Student: The target is an antibiotic biosynthesis monooxygenase from Chloroflexota: MEVVMYIFQVHHYIKPESVEAYKSATLENALKTRLEPGVLRFEFFQDTADPTHFSLFEVYADMAARDAHLETEHFLKWKDVYLATQARKGEGHEFIAIYPEEGEWKKV

The starting binder is this nanobody: QLQLVESGGGLVQAGGSMRLSCAASGTIRSMVVGWHRQAPGKQRELVAKIGSRAAVYDDSVKGRFTISRDNTKNTVYLQMNSLKVEDTAVYYCAAEVITPRMDEYWGQGTQVTVSS

Predicted starting complex, target first:
């Protein structure tokens, strides 16, 4: 039986004066999001060449887990901070797992 | 596919008020929704955006315009007070998916004409 994971890589571009507020809010969101049962990965990175550029790697067990995340208080709170701190529109892409294969992913 | 339909535009005298509505065909709770406007011969410009509870406004409309949302009706409103001739434009509703794909959805626009 194939498990249909949702795999996302998103990029955020933040106003220079807002970097610390963004990082703090996004870390808080990440720590709470990792506790959600269907969230397999929620990893947060800063670009070493551009400190205003950030990326998140998100893996959800299924669409229901992804939809539940969007209803959480920590996501809704974070959304307002992101709106206030973004310098420009972010980017996002969906992926399918080639390695490890879908079904081999376990929550960390 | 999410559809957005604006309503409430029309003709109003300077100093007057008008309320625009943007009705969505599906849930918009997780999205950032905003109003943009385009005056003749000008580029489209942001007027206001609303997240979960917080809103951001262009400086030209602060204190005069208020954006709000009613998620139970999948509707976003723009209350426009103290209207000026310079506010004359086609007003567009737009919804942005924050994650994952950052897709945008746009309405057809509604004309607002402010006469002196």
């Amino acid at each position: 039986m194939e498990v249909v994971m949702y795999i996302f890589q998103v990029h955020h571009y933040i106003k220079p004066e807002s970097v610390e507020a963004y990082k703090s809010a996004t870390l808080e969101n990440a720590l709470k999001t990792r506790l959600e049962p269907g969230v397999l990965r929620f990893e947060f990175f800063q670009d070493t060449a551009d400190p205003t550029h950030f990326s998140l790697f998100e893996v959800y067990a299924d669409m229901a887990a992804r939809d539940a995340h969007l209803e959480t208080e920590h996501f809704l709170k974070w959304k307002d901070v992101y709106l206030a701190t973004q310098a420009r529109k972010g980017e996002g892409h969906e992926f399918i797992a080639i390695y490890p294969e879908e079904g081999e992913w376990k929550k960390v | 596919q999410l559809q957005l339909v604006e309503s409430g535009g029309g003709l109003v005298q300077a100093g007057g008020s008008m309320r625009l509505s943007c009705a969505a065909s599906g849930t918009i709770r997780s999205m950032v929704v905003g109003w943009h406007r385009q005056a003749p011969g000008k580029q489209r410009e942001l007027v206001a955006k609303i997240g979960s509870r917080a809103a951001v406004y262009d400086d030209s409309v602060k204190g005069r315009f208020t954006i709000s949302r009613d998620n139970t009706k999948n509707t976003v409103y723009l209350q426009m007070n103290s209207l000026k001739v310079e506010d004359t434009a086609v007003y567009y509703c737009a919804a942005e998916v924050i994650t994952p794909r950052m897709d945008e959805y746009w309405g057809q626009g509604t004309q607002v004409t402010v006469s002196s």

How does it sit, numbering each chain sequentially rather than by an antibody scheme?

Tutor: All structures and binding effects here are computed predictions, not laboratory measurements. CDR1 and CDR2 lie against a target helix, hydrogen-bonding through their backbones to its K79 and D80, with side chains against its L76 and L83. CDR3 sets I98 against that helix and reaches the target's strands at F8 and V10.

Student: Binder S30 touches target L70, and its backbone bonds to target K79. Is S30→L a good or bad idea for binding?

Tutor: Bad idea; predicted binding drops. The mutant has no reliable pose, so contacts can't explain why.

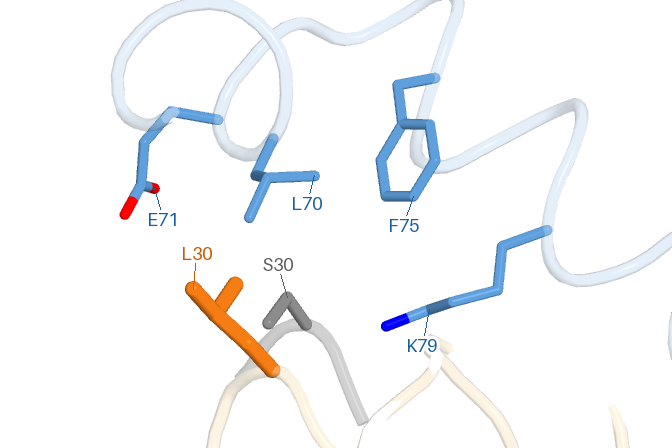
S30→L near target L70 and K79, with the old side chain gray, the new one orange and target residues blue. Dashes in these pictures mark polar contacts in a single prediction; a bond that most other predictions lack is treated as absent in the text.

Student: Binder S52 contacts target L76 and D80, while binder T99 and E104 meet target R66 and K89, respectively. Is combining S52→R, T99→D and E104→D harmful or helpful?

Tutor: Very harmful, the prediction suggests. No dependable pose emerges, and no single swap can be blamed.

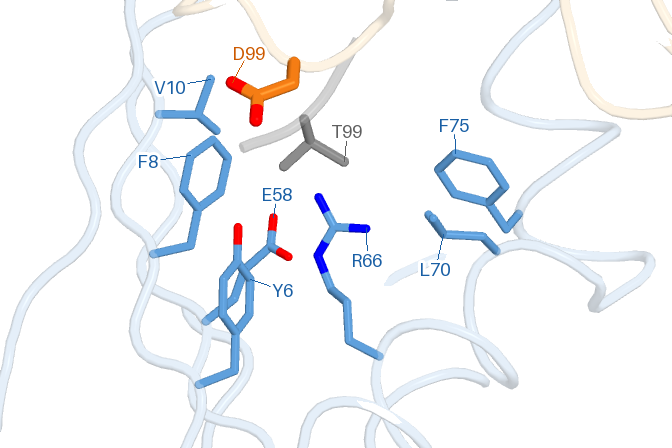
T99→D near target F8, E58 and R66.

Student: Binder V32 rests against target K79. Assess whether V32→I damages binding.

Tutor: It doesn't; predicted binding improves greatly, making this the current lead. I32 touches both K79 and L83 on the target, although binder S30 loses its backbone bond. The extra carbon probably fills a gap beside the helix.

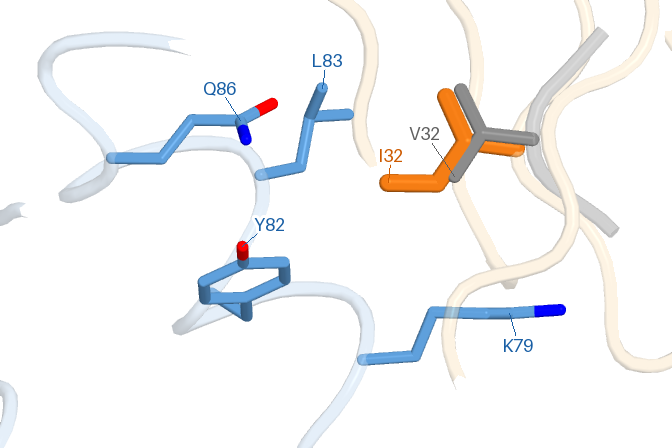
V32→I near target K79 and L83.

Student: In CDR2, V56 leans on target L83. Good idea or bad to make V56→I?

Tutor: Good idea; predicted affinity rises, and the current lead now carries both isoleucines. The partner is still target L83, which the longer hydrophobic side chain may fit more snugly.

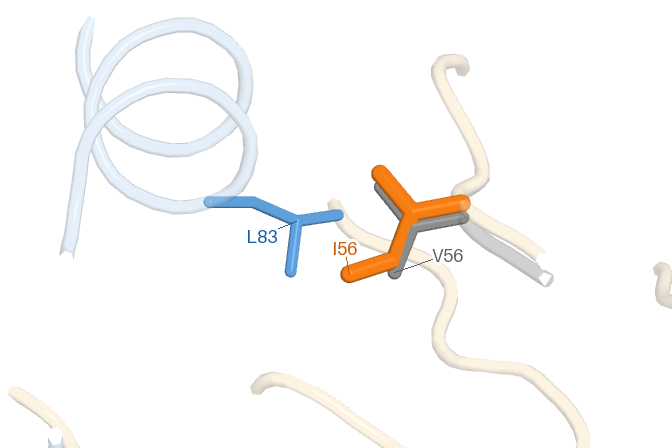
V56→I beside target L83.

Student: Binder G51 grazes target K79, D80 and L83; binder I98 sits against target F75, K79 and Y82; binder R101 brushes target E94. Do G51→R, I98→M and R101→S together harm or help?

Tutor: They harm predicted binding badly. The pose is uncertain; crowding at position 51 is plausible, but the effects can't be separated.

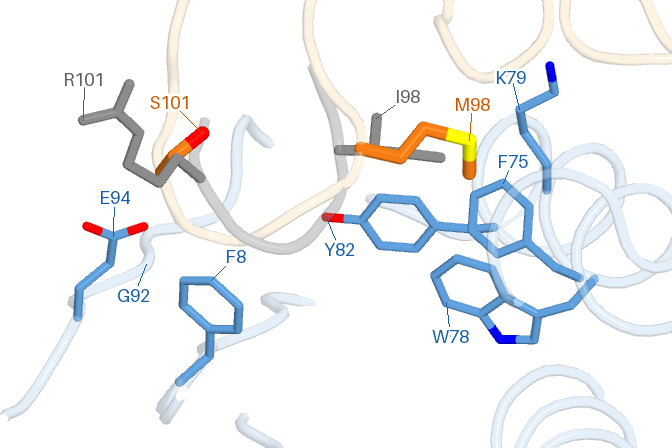
I98→M and R101→S overlaid on the earlier design's pose, near target F75, Y82 and E94.

Student: Binder S30 now just touches target L70. Does S30→R damage binding?

Tutor: It does; modelled binding suffers severely. Arginine keeps that contact, adding a salt bridge to target D67 and a backbone bond to target K79, while binder R29 leaves target L76. Given the leucine result, bulk may disturb this loop.

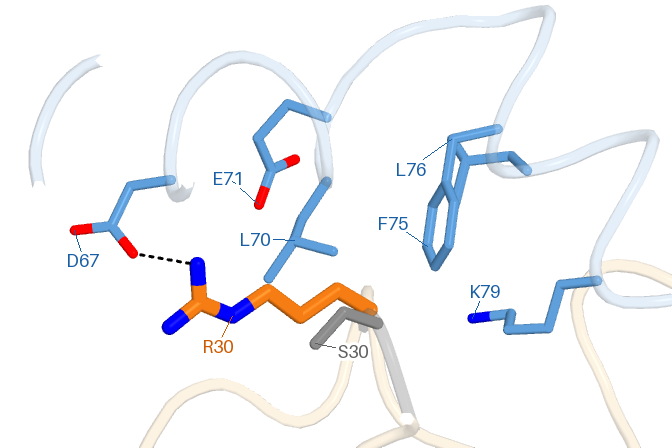
S30→R near target D67, L70 and L76.

Student: Binder I56 lies against target L83. Is I56→F a good idea or a bad one?

Tutor: Bad; predicted binding drops sharply. Phenylalanine makes no lasting target contact. Isoleucine seems to fit where valine is short and a rigid ring is too bulky.

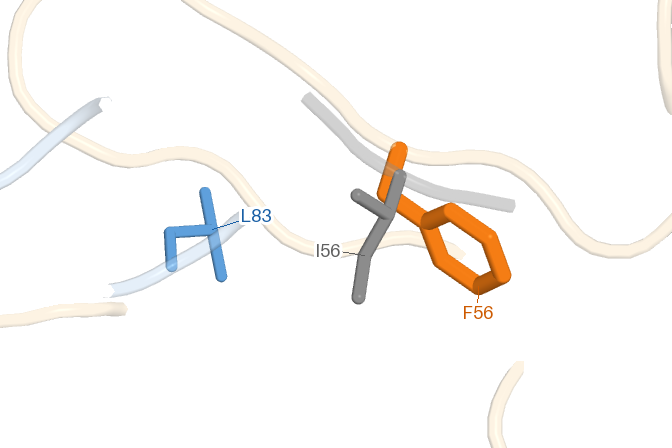
I56→F beside target L83.

Student: Binder S52 touches target L76 and hydrogen-bonds to its backbone, while its own backbone bonds to target D80. Is S52→K harmful or helpful?

Tutor: Very harmful, going by the prediction. Lysine gains a salt bridge to target E73 and keeps the other contacts, except the hydrogen bond to target L76. Serine's short hydroxyl probably suits this close approach better.

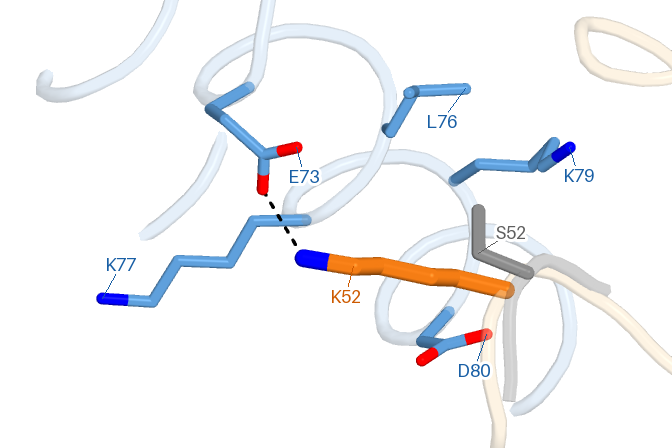
S52→K near target E73, L76 and D80.

Student: Binder R29 forms a salt bridge with target E71 and contacts target L76 and K79. Binder S30 meets target L70, and binder S52 meets target L76 and D80. Assess whether R29→S, S30→G and S52→N together damage binding.

Tutor: They do; predicted binding suffers greatly. Position 29 keeps only its backbone bond, glycine leaves target L70, and asparagine lacks the hydrogen bond to target L76. Together these losses probably outweigh binder P100's new contact with target Y6.

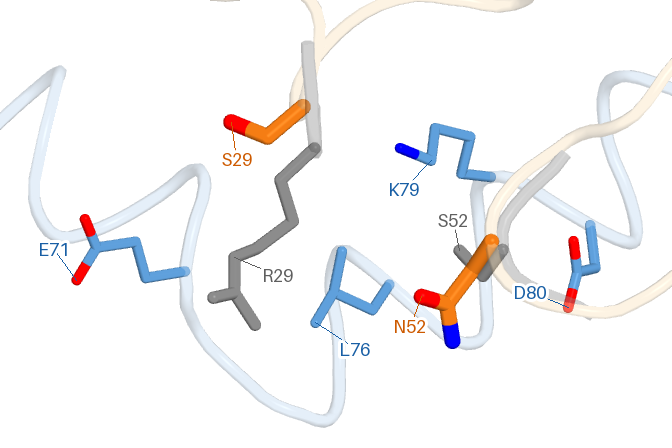
R29→S and S52→N near target E71, L76 and D80.

Student: Binder K49 and P100 touch target L83 and F8, respectively, and S52 sits as before. Good or bad idea to combine K49→D, S52→N and P100→L?

Tutor: Bad idea; expected affinity falls. Leucine adds target R66, and binder T99 gains target L70, but aspartate only skims target L83 and asparagine again lacks serine's hydrogen bond. Either loss could contribute.

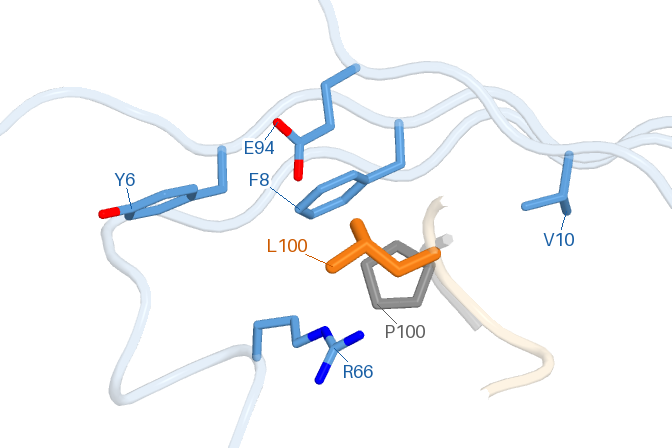
P100→L near target F8 and R66.

Student: In CDR2, A55 has no consistent target contact. Is A55→K harmful or helpful?

Tutor: Harmful, apparently, in the prediction. Lysine finds no steady partner either, so the contacts leave this unexplained.

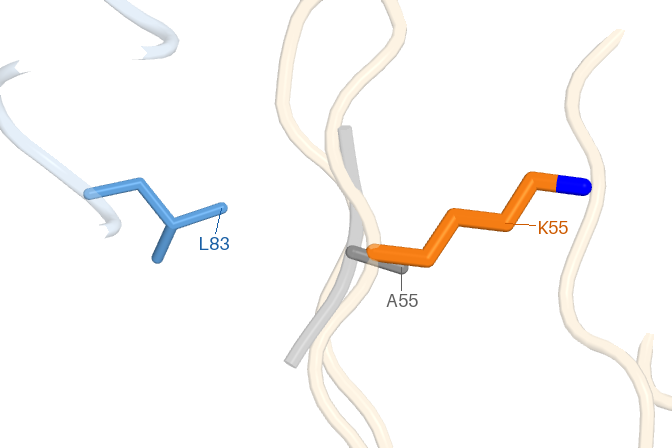
A55→K near target L83.

Student: In CDR3, E104 lies along target K89 and forms a salt bridge with it. Does E104→D damage binding?

Tutor: It does; computed binding suffers. The salt bridge survives but the packing goes, suggesting that glutamate's length matters alongside its charge.

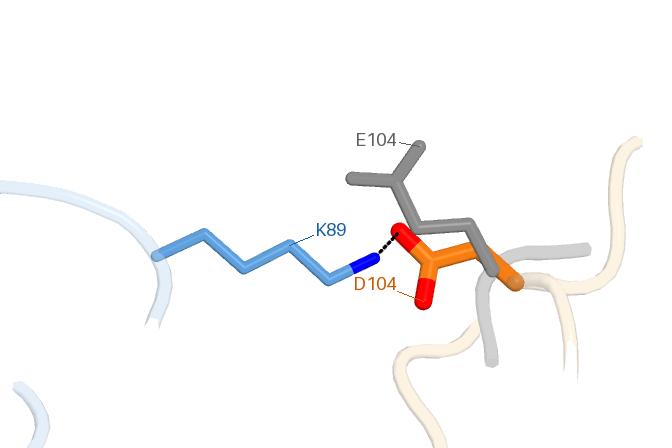
E104→D beside target K89.

Student: Binder M102 nestles against target V10, G90 and E91, with a backbone bond to target K89. Binder R29 contacts target E71, L76 and K79, and binder I56 meets target L83. Are R29→S, I56→V and M102→N a good idea together?

Tutor: No, predicted binding drops steeply. Serine keeps only its backbone bond, valine still meets target L83, and asparagine loses steady contact, though binder P100 gains target G92, H93 and E94. Losing methionine's hydrophobic packing may matter, but it isn't isolated, and valine alone is already less favored.

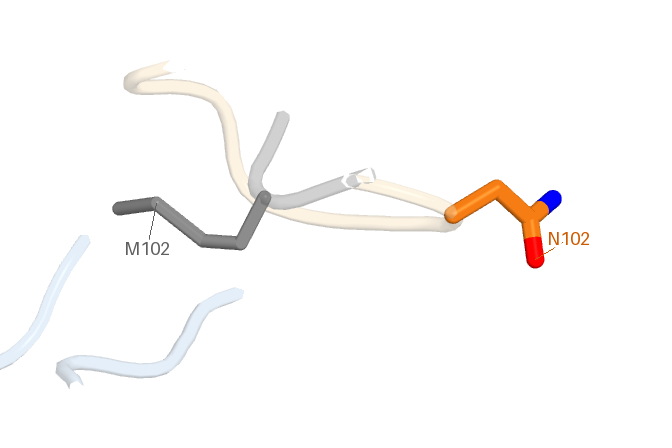
M102→N, with the old binder overlaid on the new pose and no target residue close enough to draw.

Student: Binder G51 lightly touches target K79, D80 and L83. Is G51→Y harmful or helpful?

Tutor: Very harmful, as modelled. No trustworthy pose results. Presumably there is little room for a large side chain so near the helix, which also fits the mutant containing G51→R.

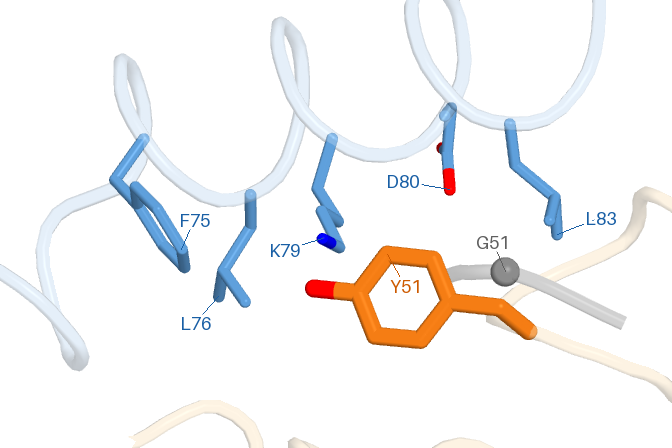
G51→Y near target K79, D80 and L83.

Student: Binder I98 presses against target F75, K79 and Y82. Assess whether I98→W damages binding.

Tutor: It does; predicted binding suffers heavily. Tryptophan adds target L70, W78 and R66, and binder S30 and P100 gain contacts too. However, binder M102 loses target V10 and binder R29 loses target L76. The big ring may shift the loops out of a better fit.

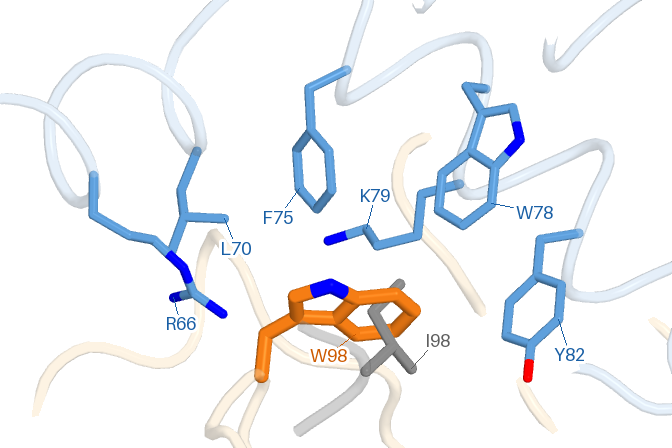
I98→W near target F75, W78 and Y82.

Student: The backbone of binder R53 hydrogen-bonds to target D80. R53→P: good idea or bad?

Tutor: Bad idea; predicted affinity falls. That bond disappears, and binder S52 trades its hydrogen bond to target L76 for one to target K79. Proline has no backbone NH to donate, which is the likely cause.

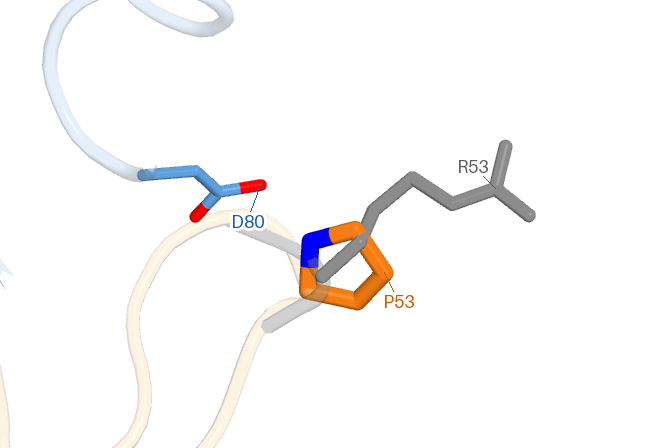
R53→P beside target D80.

Student: Binder R101 only brushes target E94. Is R101→Y harmful or helpful?

Tutor: Neither, apparently; predicted binding is about level, so the current lead stays. Tyrosine packs against target E94 and hydrogen-bonds to it, perhaps merely replacing bonds to water.

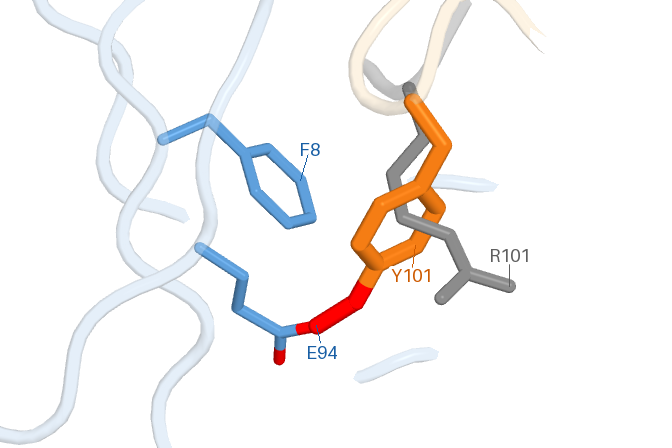
R101→Y near target F8 and E94.

Student: Binder R29 contacts target E71, L76 and K79, while binder I50 and R101 graze target L83 and E94, respectively. Do R29→Q, I50→T and R101→K together damage binding?

Tutor: They don't; predicted binding improves, and all three enter the current lead. Glutamine gives up the salt bridge to target E71 but keeps the other contacts. Threonine skims target L83, and lysine skims target G92 and E94. These contacts don't explain the gain, and no one swap earns the credit.

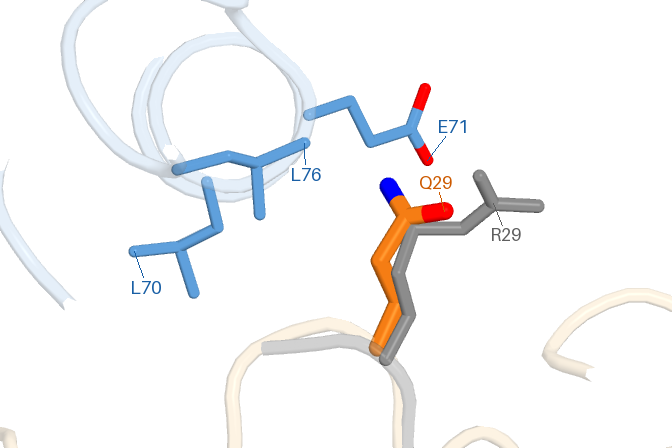
R29→Q near target E71 and L76.

Student: Which design ranks best overall?

Tutor: The one carrying R29→Q, V32→I, I50→T, V56→I and R101→K: QLQLVESGGGLVQAGGSMRLSCAASGTIQSMIVGWHRQAPGKQRELVAKTGSRAAIYDDSVKGRFTISRDNTKNTVYLQMNSLKVEDTAVYYCAAEVITPKMDEYWGQGTQVTVSS

Its interface is confidently modelled, and it is predicted to bind far better than the start.

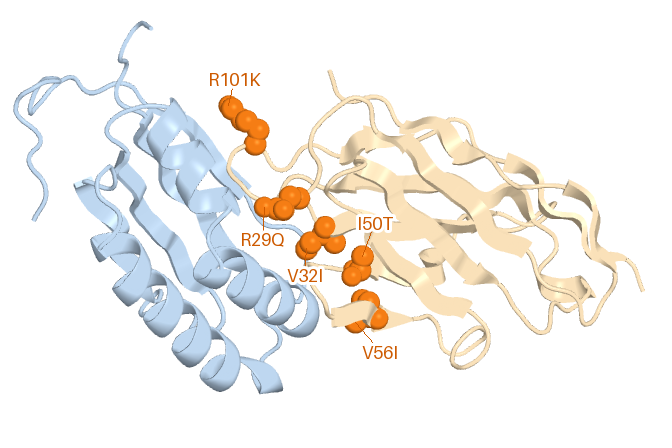
The final complex, with the target pale blue, the binder pale orange and side chains that differ from the start as orange spheres.

Student: So what does this target want from a binder?

Tutor: The predictions favor medium, branched hydrophobic side chains along the target helix: isoleucines at binder positions 32, 56 and 98, covering target F75, K79, Y82 and L83. They favor small binder residues nearby, namely S30, G51 and the hydrogen-bonding S52, with CDR1 and CDR2 backbones free to bond to target K79 and D80. In CDR3, they favor glutamate at 104 for target K89 and, less certainly, methionine at 102 against target V10. Binder position 101 appears tolerant, and 29 can do without its salt bridge, at least in combination.

They disfavor large rings at binder positions 51, 56 and 98, long side chains at 30 and 52, proline at 53 and lysine at 55. An added salt bridge or wider contact seems not to repay a disturbed fit.